# Nanobody design against Nitrosomonas glutaredoxin 2

Target sequence: MNNRAELRKLIVYGREGCHLCEDMIASLGDLQKEFRFEFVVINIDKDENLTRLYNERVPVLFAVKEKKELCHYFLDLEAFNAYLA

Starting nanobody, numbered sequentially along the chain: ELQLVESGGGLVQAGGSLTVSCAASGSTTNVLAMGWSRQAPGKERELVAEIYSAGYTEYADTVKGRFTISRDNAKNTLYLQMNSLKPEDTAMYYCAATKPRPGGRDVITYWGQGTQVTVSG

Predicted starting complex, target first:
Amino acid sequence: MNNRAELRKLIVYGREGCHLCEDMIASLGDLQKEFRFEFVVINIDKDENLTRLYNERVPVLFAVKEKKELCHYFLDLEAFNAYLA
Amino acid sequence: ELQLVESGGGLVQAGGSLTVSCAASGSTTNVLAMGWSRQAPGKERELVAEIYSAGYTEYADTVKGRFTISRDNAKNTLYLQMNSLKPEDTAMYYCAATKPRPGGRDVITYWGQGTQVTVSG
């Protein structure tokens, strides 16, 4: 499958010691075996603005180009598949 | 409320360097990302570079390796260092900042008025 022109980039806003964050990151890693996308993990505790925004919301999955939150707390596979379609 | 003021544009010879700045004031909390876009006459505005609050950056392919975005949080100032400038980089450069929309999943984008960069040669 030749989807190079549609490589999507995501951010996971999370924090160290966050079990839900670890679960979302692991799920995204597994999905990379089947779908073409990249993601980076950003630790919200390294920036006061991020902590203020997301302290009680992590993990947050954010689509970089679209400037849009896809889901938070748990990976929403329906939203994720719709985003990649 | 959130105000963005660009400065540092000017005339520079091809191959030269220039730094443009963007001072943010007013409602500067909860800014998710800041970035630079540019618009040349007769063309659409295009994203040049963007930096997120934790230092994650994105660059347009046309400027990778030549431009560097950075932010000084203490001064609420965004910078774009432009090296190896080409005539094709001639454009009005606009500062942008994004905040999450309260109650929504998208963002609100704030724009400055722009600073002109002209590359001769």
């Amino acid at each position: 499958m030749n989807n190079r022109a549609e490589l999507r980039k995501l951010i996971v806003y999370g924090r160290e010691g966050c079990h839900l964050c670890e679960d979302m990151i692991a799920s995204l890693g597994d999905l990379q075996k089947e779908f073409r996308f990249e993601f980076v993990v950003i630790n919200i505790d390294k920036d006061e603005n991020l902590t203020r925004l997301y302290n009680e919301r992590v993990p947050v999955l954010f689509a970089v180009k679209e400037k849009k939150e896809l889901c938070h707390y748990f990976l929403d596979l329906e939203a994720f598949n719709a985003y990649l379609a | 409320e959130l105000q963005l003021v660009e400065s540092g544009g000017g005339l520079v010879q091809a191959g030269g360097s220039l730094t443009v700045s963007c001072a943010a004031s007013g409602s500067t909390t909860n800014v998710l990302a800041m970035g630079w876009s540019r618009q040349a006459p007769g063309k659409e505005r295009e994203l040049v570079a963007e930096i997120y609050s934790a230092g994650y950056t994105e660059y347009a392919d046309t400027v990778k390796g030549r431009f560097t975005i950075s932010r000084d949080n203490a001064k609420n100032t965004l910078y774009l260092q432009m090296n190896s400038l080409k005539p094709e980089d001639t454009a009005m450069y606009y500062c942008a900042a994004t905040k999450p929309r309260p109650g929504g999943r998208d963002v609100i984008t704030y724009w400055g008025q722009g600073t002109q960069v002209t590359v001769s040669g």

Nothing here is measured in an assay; all structures and effects on binding are a model's predictions.

## CDR1 and CDR3

Q: Round 1 swaps the binder's V to I at position 31, R to S at 105 and V to T at 107. Good idea or bad idea for binding?

A: Neither, really. Predicted binding holds steady, so the starting design remains the baseline. In CDR1, I31 only grazes target N49, as valine does. In CDR3, S105 keeps the packing and backbone hydrogen bond with target E69. It sheds arginine's like charge near target R57, but also its hydrogen bond to the target L70 backbone. T107 adds one to the target K67 backbone, so gains and losses may cancel.

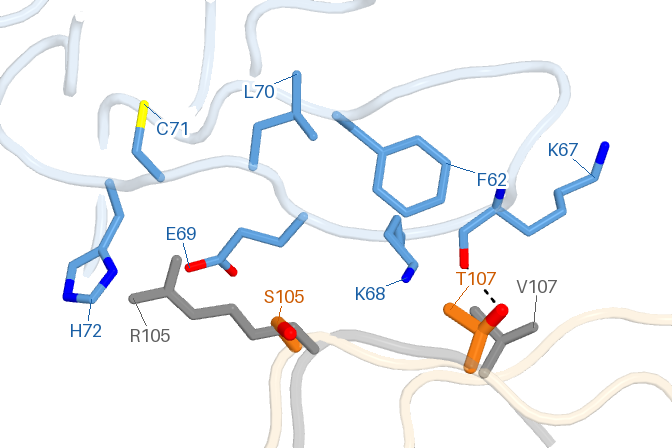
R to S at 105 and V to T at 107, with old side chains gray, new ones orange and target residues, including K67, E69 and L70, blue. Dashes in these pictures mark polar contacts in a single prediction; the text counts only contacts that most of the models share.

Q: Is round 2, P to G at position 100, expected to enhance or reduce affinity?

A: Neither is expected, and the baseline stays. Glycine gives up most of the proline ring's contact with target L53, but binder P102 moves against that leucine, perhaps compensating. Binder R105 loses its backbone hydrogen bond with target E69.

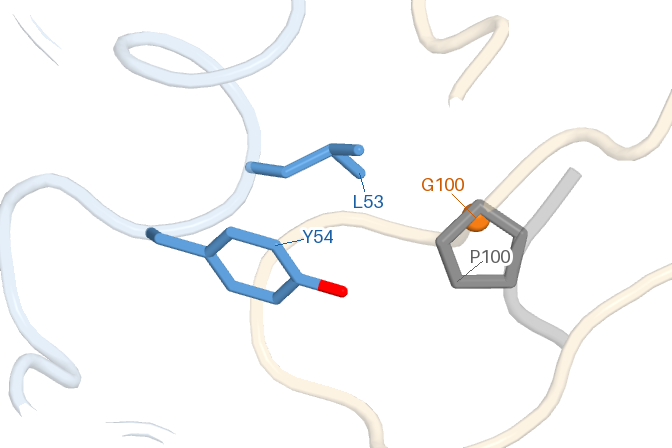
P to G at 100, beside target L53 and Y54.

Q: Does round 3, T to L at position 29 and V to T at 107, hold the target more firmly than the baseline?

A: No, about as firmly in the model, and neither swap is kept. L29 rests on target R52, as threonine does. T107, shaped much like valine, still sits against target F62 and K67, and its added hydrogen bond to the K67 backbone brings no evident gain.

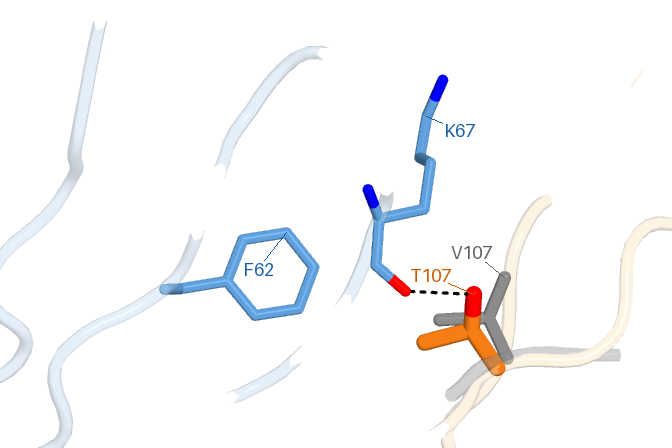
V to T at 107, beside target F62 and K67.

Q: What is the expected outcome of round 4, T to L at position 29 alone?

A: Probably unchanged binding, so the baseline stands. Both side chains lean on R52 in a target helix, suggesting that this contact does not need threonine's hydroxyl.

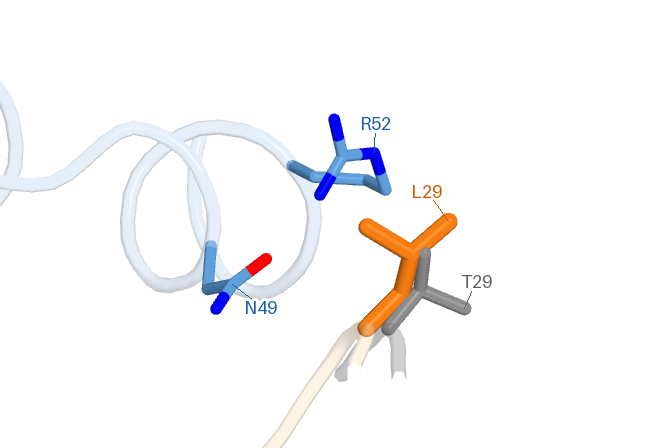
T to L at 29, beside target N49 and R52.

Q: Would you expect round 5, T to L at position 29, G to T at 104 and R to S at 105, to destabilise the complex?

A: Yes, strong destabilisation is predicted, and the swaps are dropped. L29 only brushes target N49 and R52, and T104 finds no lasting partner. S105 keeps the backbone hydrogen bond with target E69 but loses the packing there and the bond to target L70. Since L29 alone is neutral, the CDR3 swaps are the likelier cause.

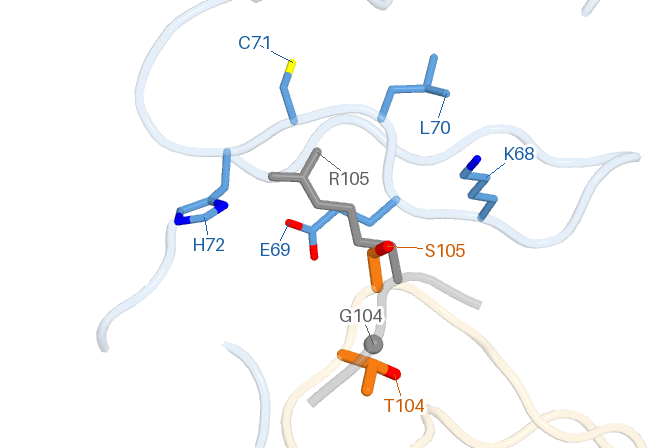
G to T at 104 and R to S at 105, near target K68, E69 and L70.

Q: Is round 6, R to S at position 105 alone, expected to increase affinity?

A: No; a large decrease is expected, and arginine stays. The model cannot place this variant reliably, leaving no new contacts to read. Arginine's hold on target E69 and L70 may matter, although round 1 shows that serine is tolerated alongside certain other swaps.

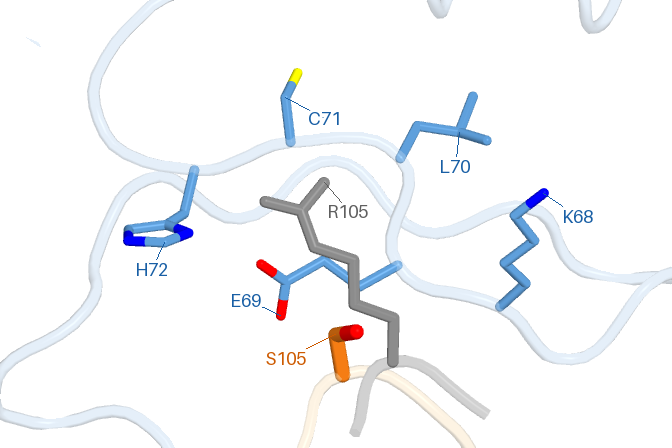
R to S at 105, near target K68, E69 and L70.

Q: Round 7 swaps R to Y at position 101. Good idea or bad idea?

A: Bad idea; predicted binding drops sharply, and the swap is discarded. Neither side chain touches the target steadily. In CDR2, binder Y52 loses contact with target F62, but the contacts do not clearly explain so large a drop.

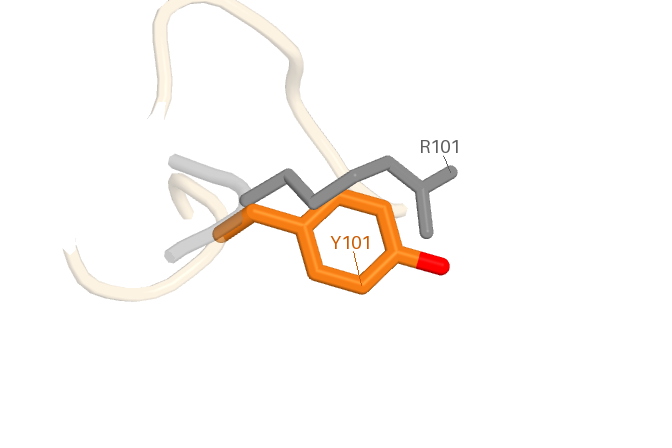
R to Y at 101, with no target residue near enough to draw.

Q: Is round 8, R to W at position 105, expected to enhance or reduce affinity?

A: It is expected to reduce it greatly, so the baseline stays. Tryptophan retains both contacts with target E69 but lacks the hydrogen bond to target L70, and binder Y52 again leaves target F62. A rigid, bulky ring seems a poor substitute for flexible arginine.

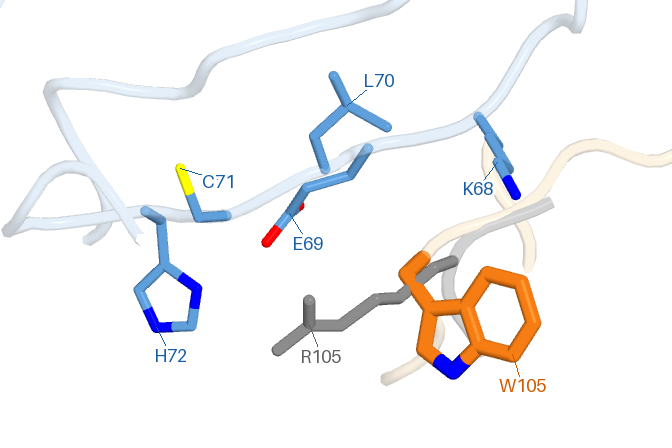
R to W at 105, near target E69, L70 and H72.

## CDR2 and the neighbouring loops

Q: Does round 9, T to L at position 29, Y to F at 52 and R to S at 105, leave the target more firmly bound?

A: Yes, more firmly by prediction, and all three swaps enter the baseline. F52 stays on target I11 and V64 while trading target F62 for K67. S105 lies against target K68 and E69, keeping the backbone hydrogen bond, and L29 skims target N49 and R52. Removing tyrosine's hydroxyl plausibly suits the nonpolar strand residues, though that swap is never tested alone.

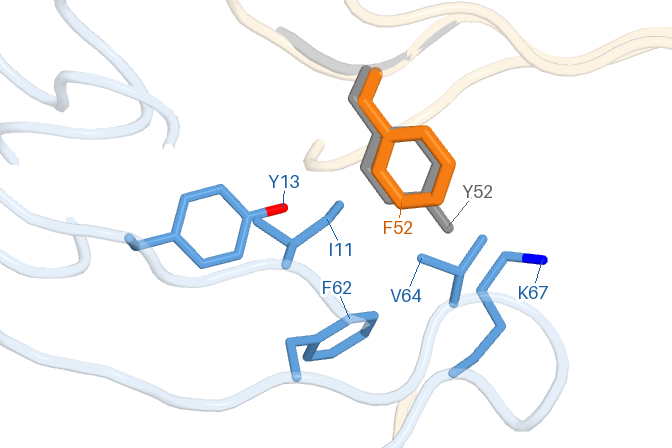
Y to F at 52, among target I11, F62, V64 and K67.

Q: What is the expected outcome of round 10, V to I at position 31 and P to G at 100?

A: Improved binding is predicted, and both swaps carry forward. I31 still hardly reaches target N49. As G100 withdraws from target L53, binder P102 settles there and binder G103 gains a backbone hydrogen bond to target R57, while binder S105 loses its own to target E69. Glycine may let CDR3 rearrange, but it is neutral in round 2, so any benefit appears to depend on the other swaps.

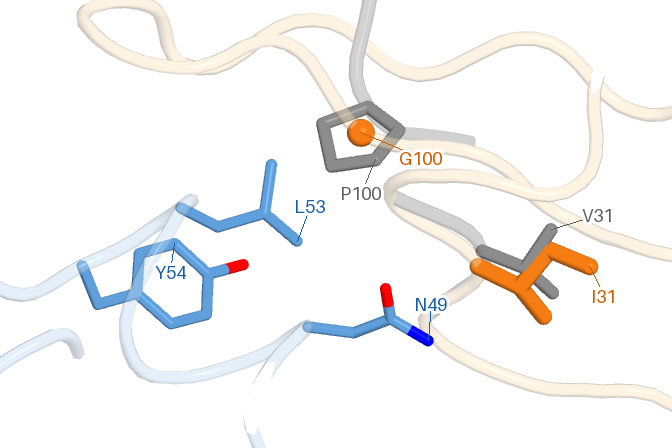
V to I at 31 and P to G at 100, near target N49, L53 and Y54.

Q: Would you expect round 11, S to I at position 53, T to D at 98 and G to Q at 100, to destabilise the complex?

A: Yes, severely in the model, and none is kept. Locally each looks attractive: I53 touches target D47 as well as L50, D98 adds a salt bridge to target K67, and Q100 restores packing on target L53. However, backbone hydrogen bonds vanish from binder N30 to target N49 and from binder A54 to target D47, and binder Y56 leaves target I11. These losses may outweigh the gains.

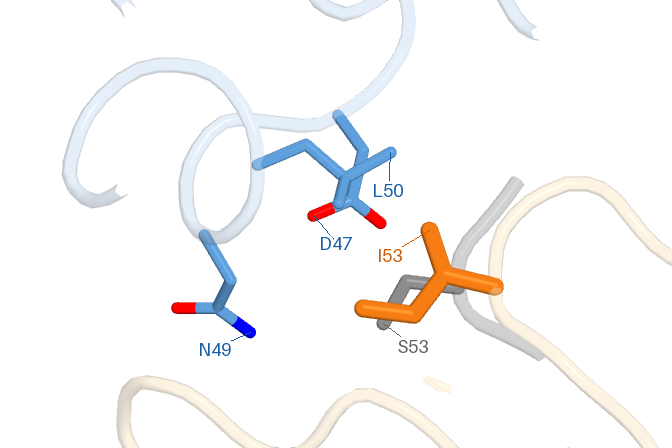
S to I at 53, beside target D47, N49 and L50.

Q: Is round 12, S to T at position 105 and V to L at 107, expected to increase affinity?

A: No; a decrease is expected, and the baseline stands. T105 meets target E69 as serine does. L107 presses on target F62 and K67, where valine now only grazes K67. Yet binder P102 comes off target L53, suggesting that the added bulk shifts CDR3.

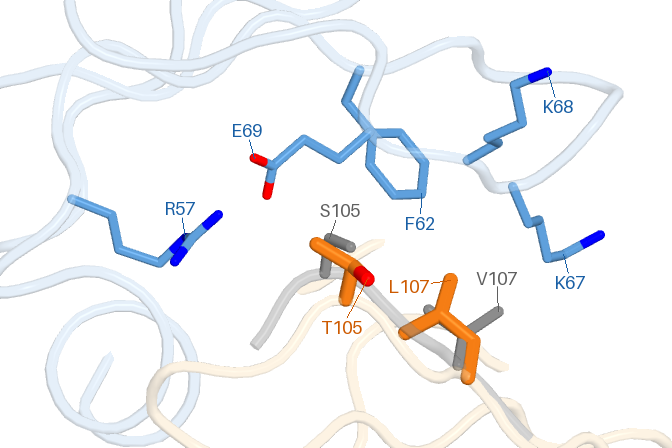
S to T at 105 and V to L at 107, near target F62, K67 and E69.

Q: Round 13 swaps F to Q at position 52. Good idea or bad idea?

A: Bad idea; modelled binding falls steeply, so phenylalanine stays. Glutamine reaches target I11 but loses target V64. Binder S53 gains a hydrogen bond to target D47, but binder A54 loses its own, and binder Y56 slips off target I11. This hydrophobic patch apparently prefers an aromatic ring to a polar amide.

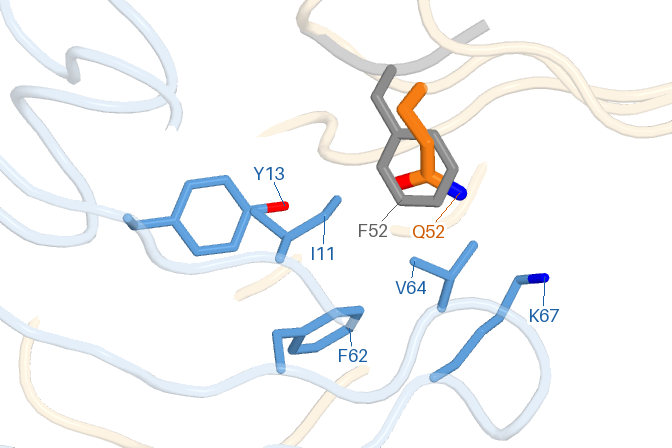
F to Q at 52, among target I11, Y13, F62 and V64.

Q: Is round 14, N to S at position 30, G to I at 103 and S to K at 105, expected to enhance or reduce affinity?

A: A large reduction is expected, and the swaps are dropped. S30 preserves asparagine's contacts with target N49 and L53, and K105 still rests on target E69. I103, however, loses the backbone hydrogen bond to target R57, and binder P102 leaves target L53. Branched isoleucine may block a loop shape that glycine allows, though its effect is not isolated.

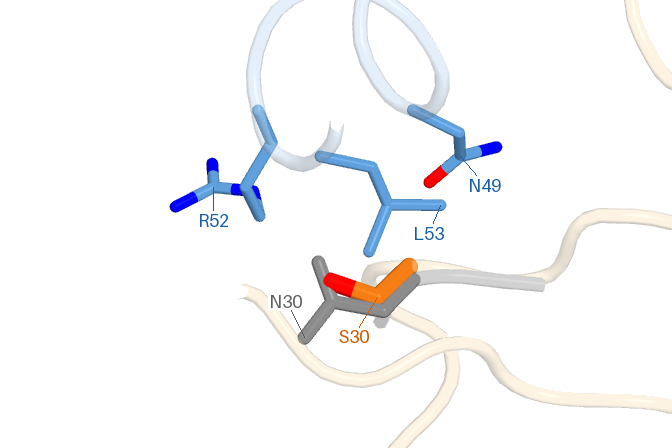
N to S at 30, beside target N49, R52 and L53.

Q: Does round 15, A to G at position 54, leave the target more firmly bound?

A: Yes, firmer binding is predicted, and G54 joins the baseline. Both residues make a backbone hydrogen bond to D47 in a target loop, so the contacts do not explain the gain. Glycine may let CDR2 make that bond with less strain.

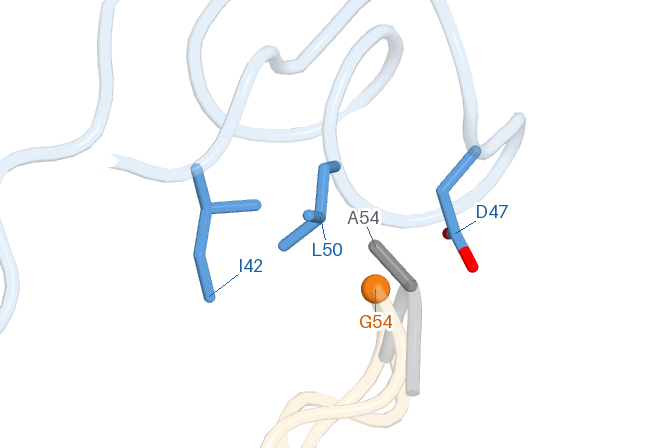
A to G at 54, near target I42, D47 and L50.

Q: What is the expected outcome of round 16, E to L at position 58?

A: Probably unchanged binding, so glutamate stays. Leucine gives up the packing and salt bridge with target K9 and only brushes target V64, while binder P102 gains contact with target R52. The salt bridge may contribute little, or its loss may be offset.

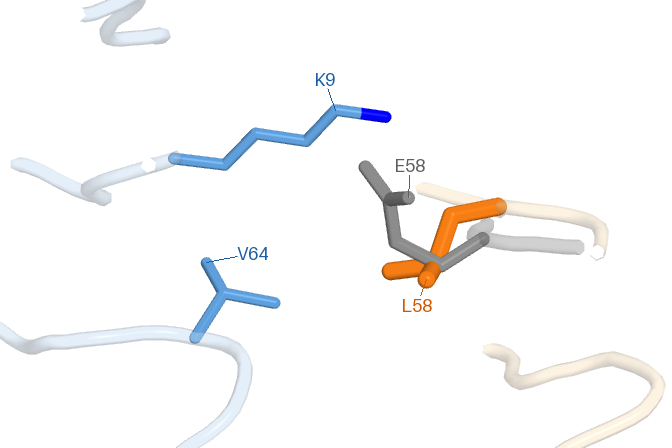
E to L at 58, near target K9 and V64.

Q: Would you expect round 17, S to I at position 53 and G to Q at 103, to destabilise the complex?

A: Yes, the modelled complex is less stable, and neither swap is kept. I53 extends beyond target L50 to Y13 and N49, adding a backbone hydrogen bond to Y13. But Q103 replaces the hydrogen bond to target R57 with packing, binder N30 loses its bond to target N49, and binder L32 leaves target L53 and Y54. The new contacts seem to come at CDR1's expense.

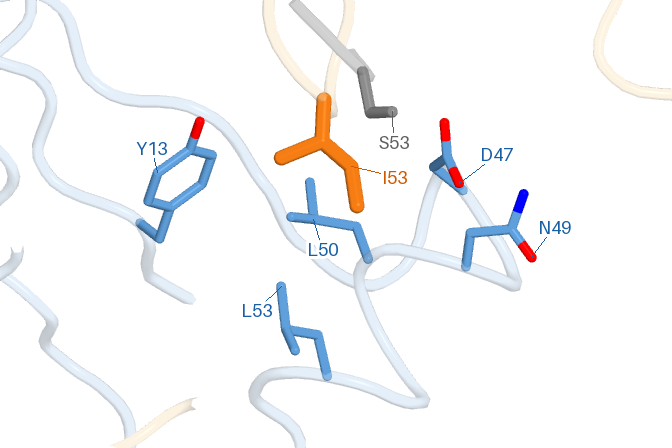
S to I at 53, among target Y13, N49 and L50.

## The whole interface

The best design comes from round 15 and is predicted to bind far better than the start. It carries T to L at 29, V to I at 31, Y to F at 52, A to G at 54, P to G at 100 and R to S at 105.

Final sequence: ELQLVESGGGLVQAGGSLTVSCAASGSTLNILAMGWSRQAPGKERELVAEIFSGGYTEYADTVKGRFTISRDNAKNTLYLQMNSLKPEDTAMYYCAATKGRPGGSDVITYWGQGTQVTVSG

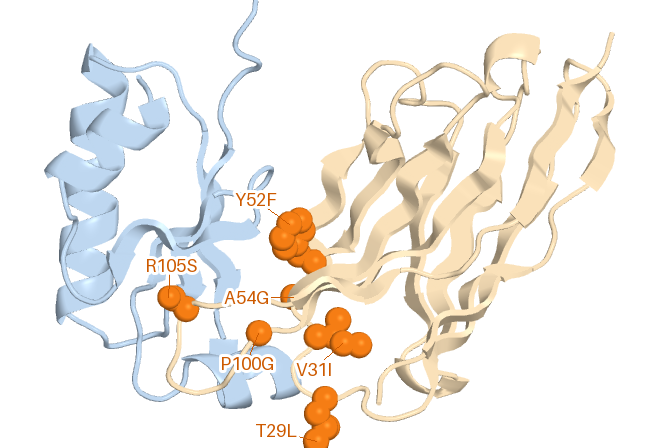
The final complex, with the target pale blue, the binder pale orange and side chains that differ from the start as orange spheres.

The predictions favor nonpolar binder side chains on the target's strands and helix: F52 on target I11 and V64, Y56 on target V40 and V64, L32 on target L53, Y54 and F62, and P102 on target L53. Backbone hydrogen bonds link binder N30, G54 and G103 to target N49, D47 and R57, respectively. Acidic binder E50 pairs with target K67, while the pairing of binder E58 with target K9 appears dispensable.

They also favor small binder residues at 53, 54, 100, 103 and 105, though G100 and S105 feature in gains only alongside other swaps. They disfavor glutamine at 52, tyrosine at 101, serine or tryptophan at 105 as a lone swap, and combinations that add loop bulk at the cost of backbone hydrogen bonds or packing on target L53.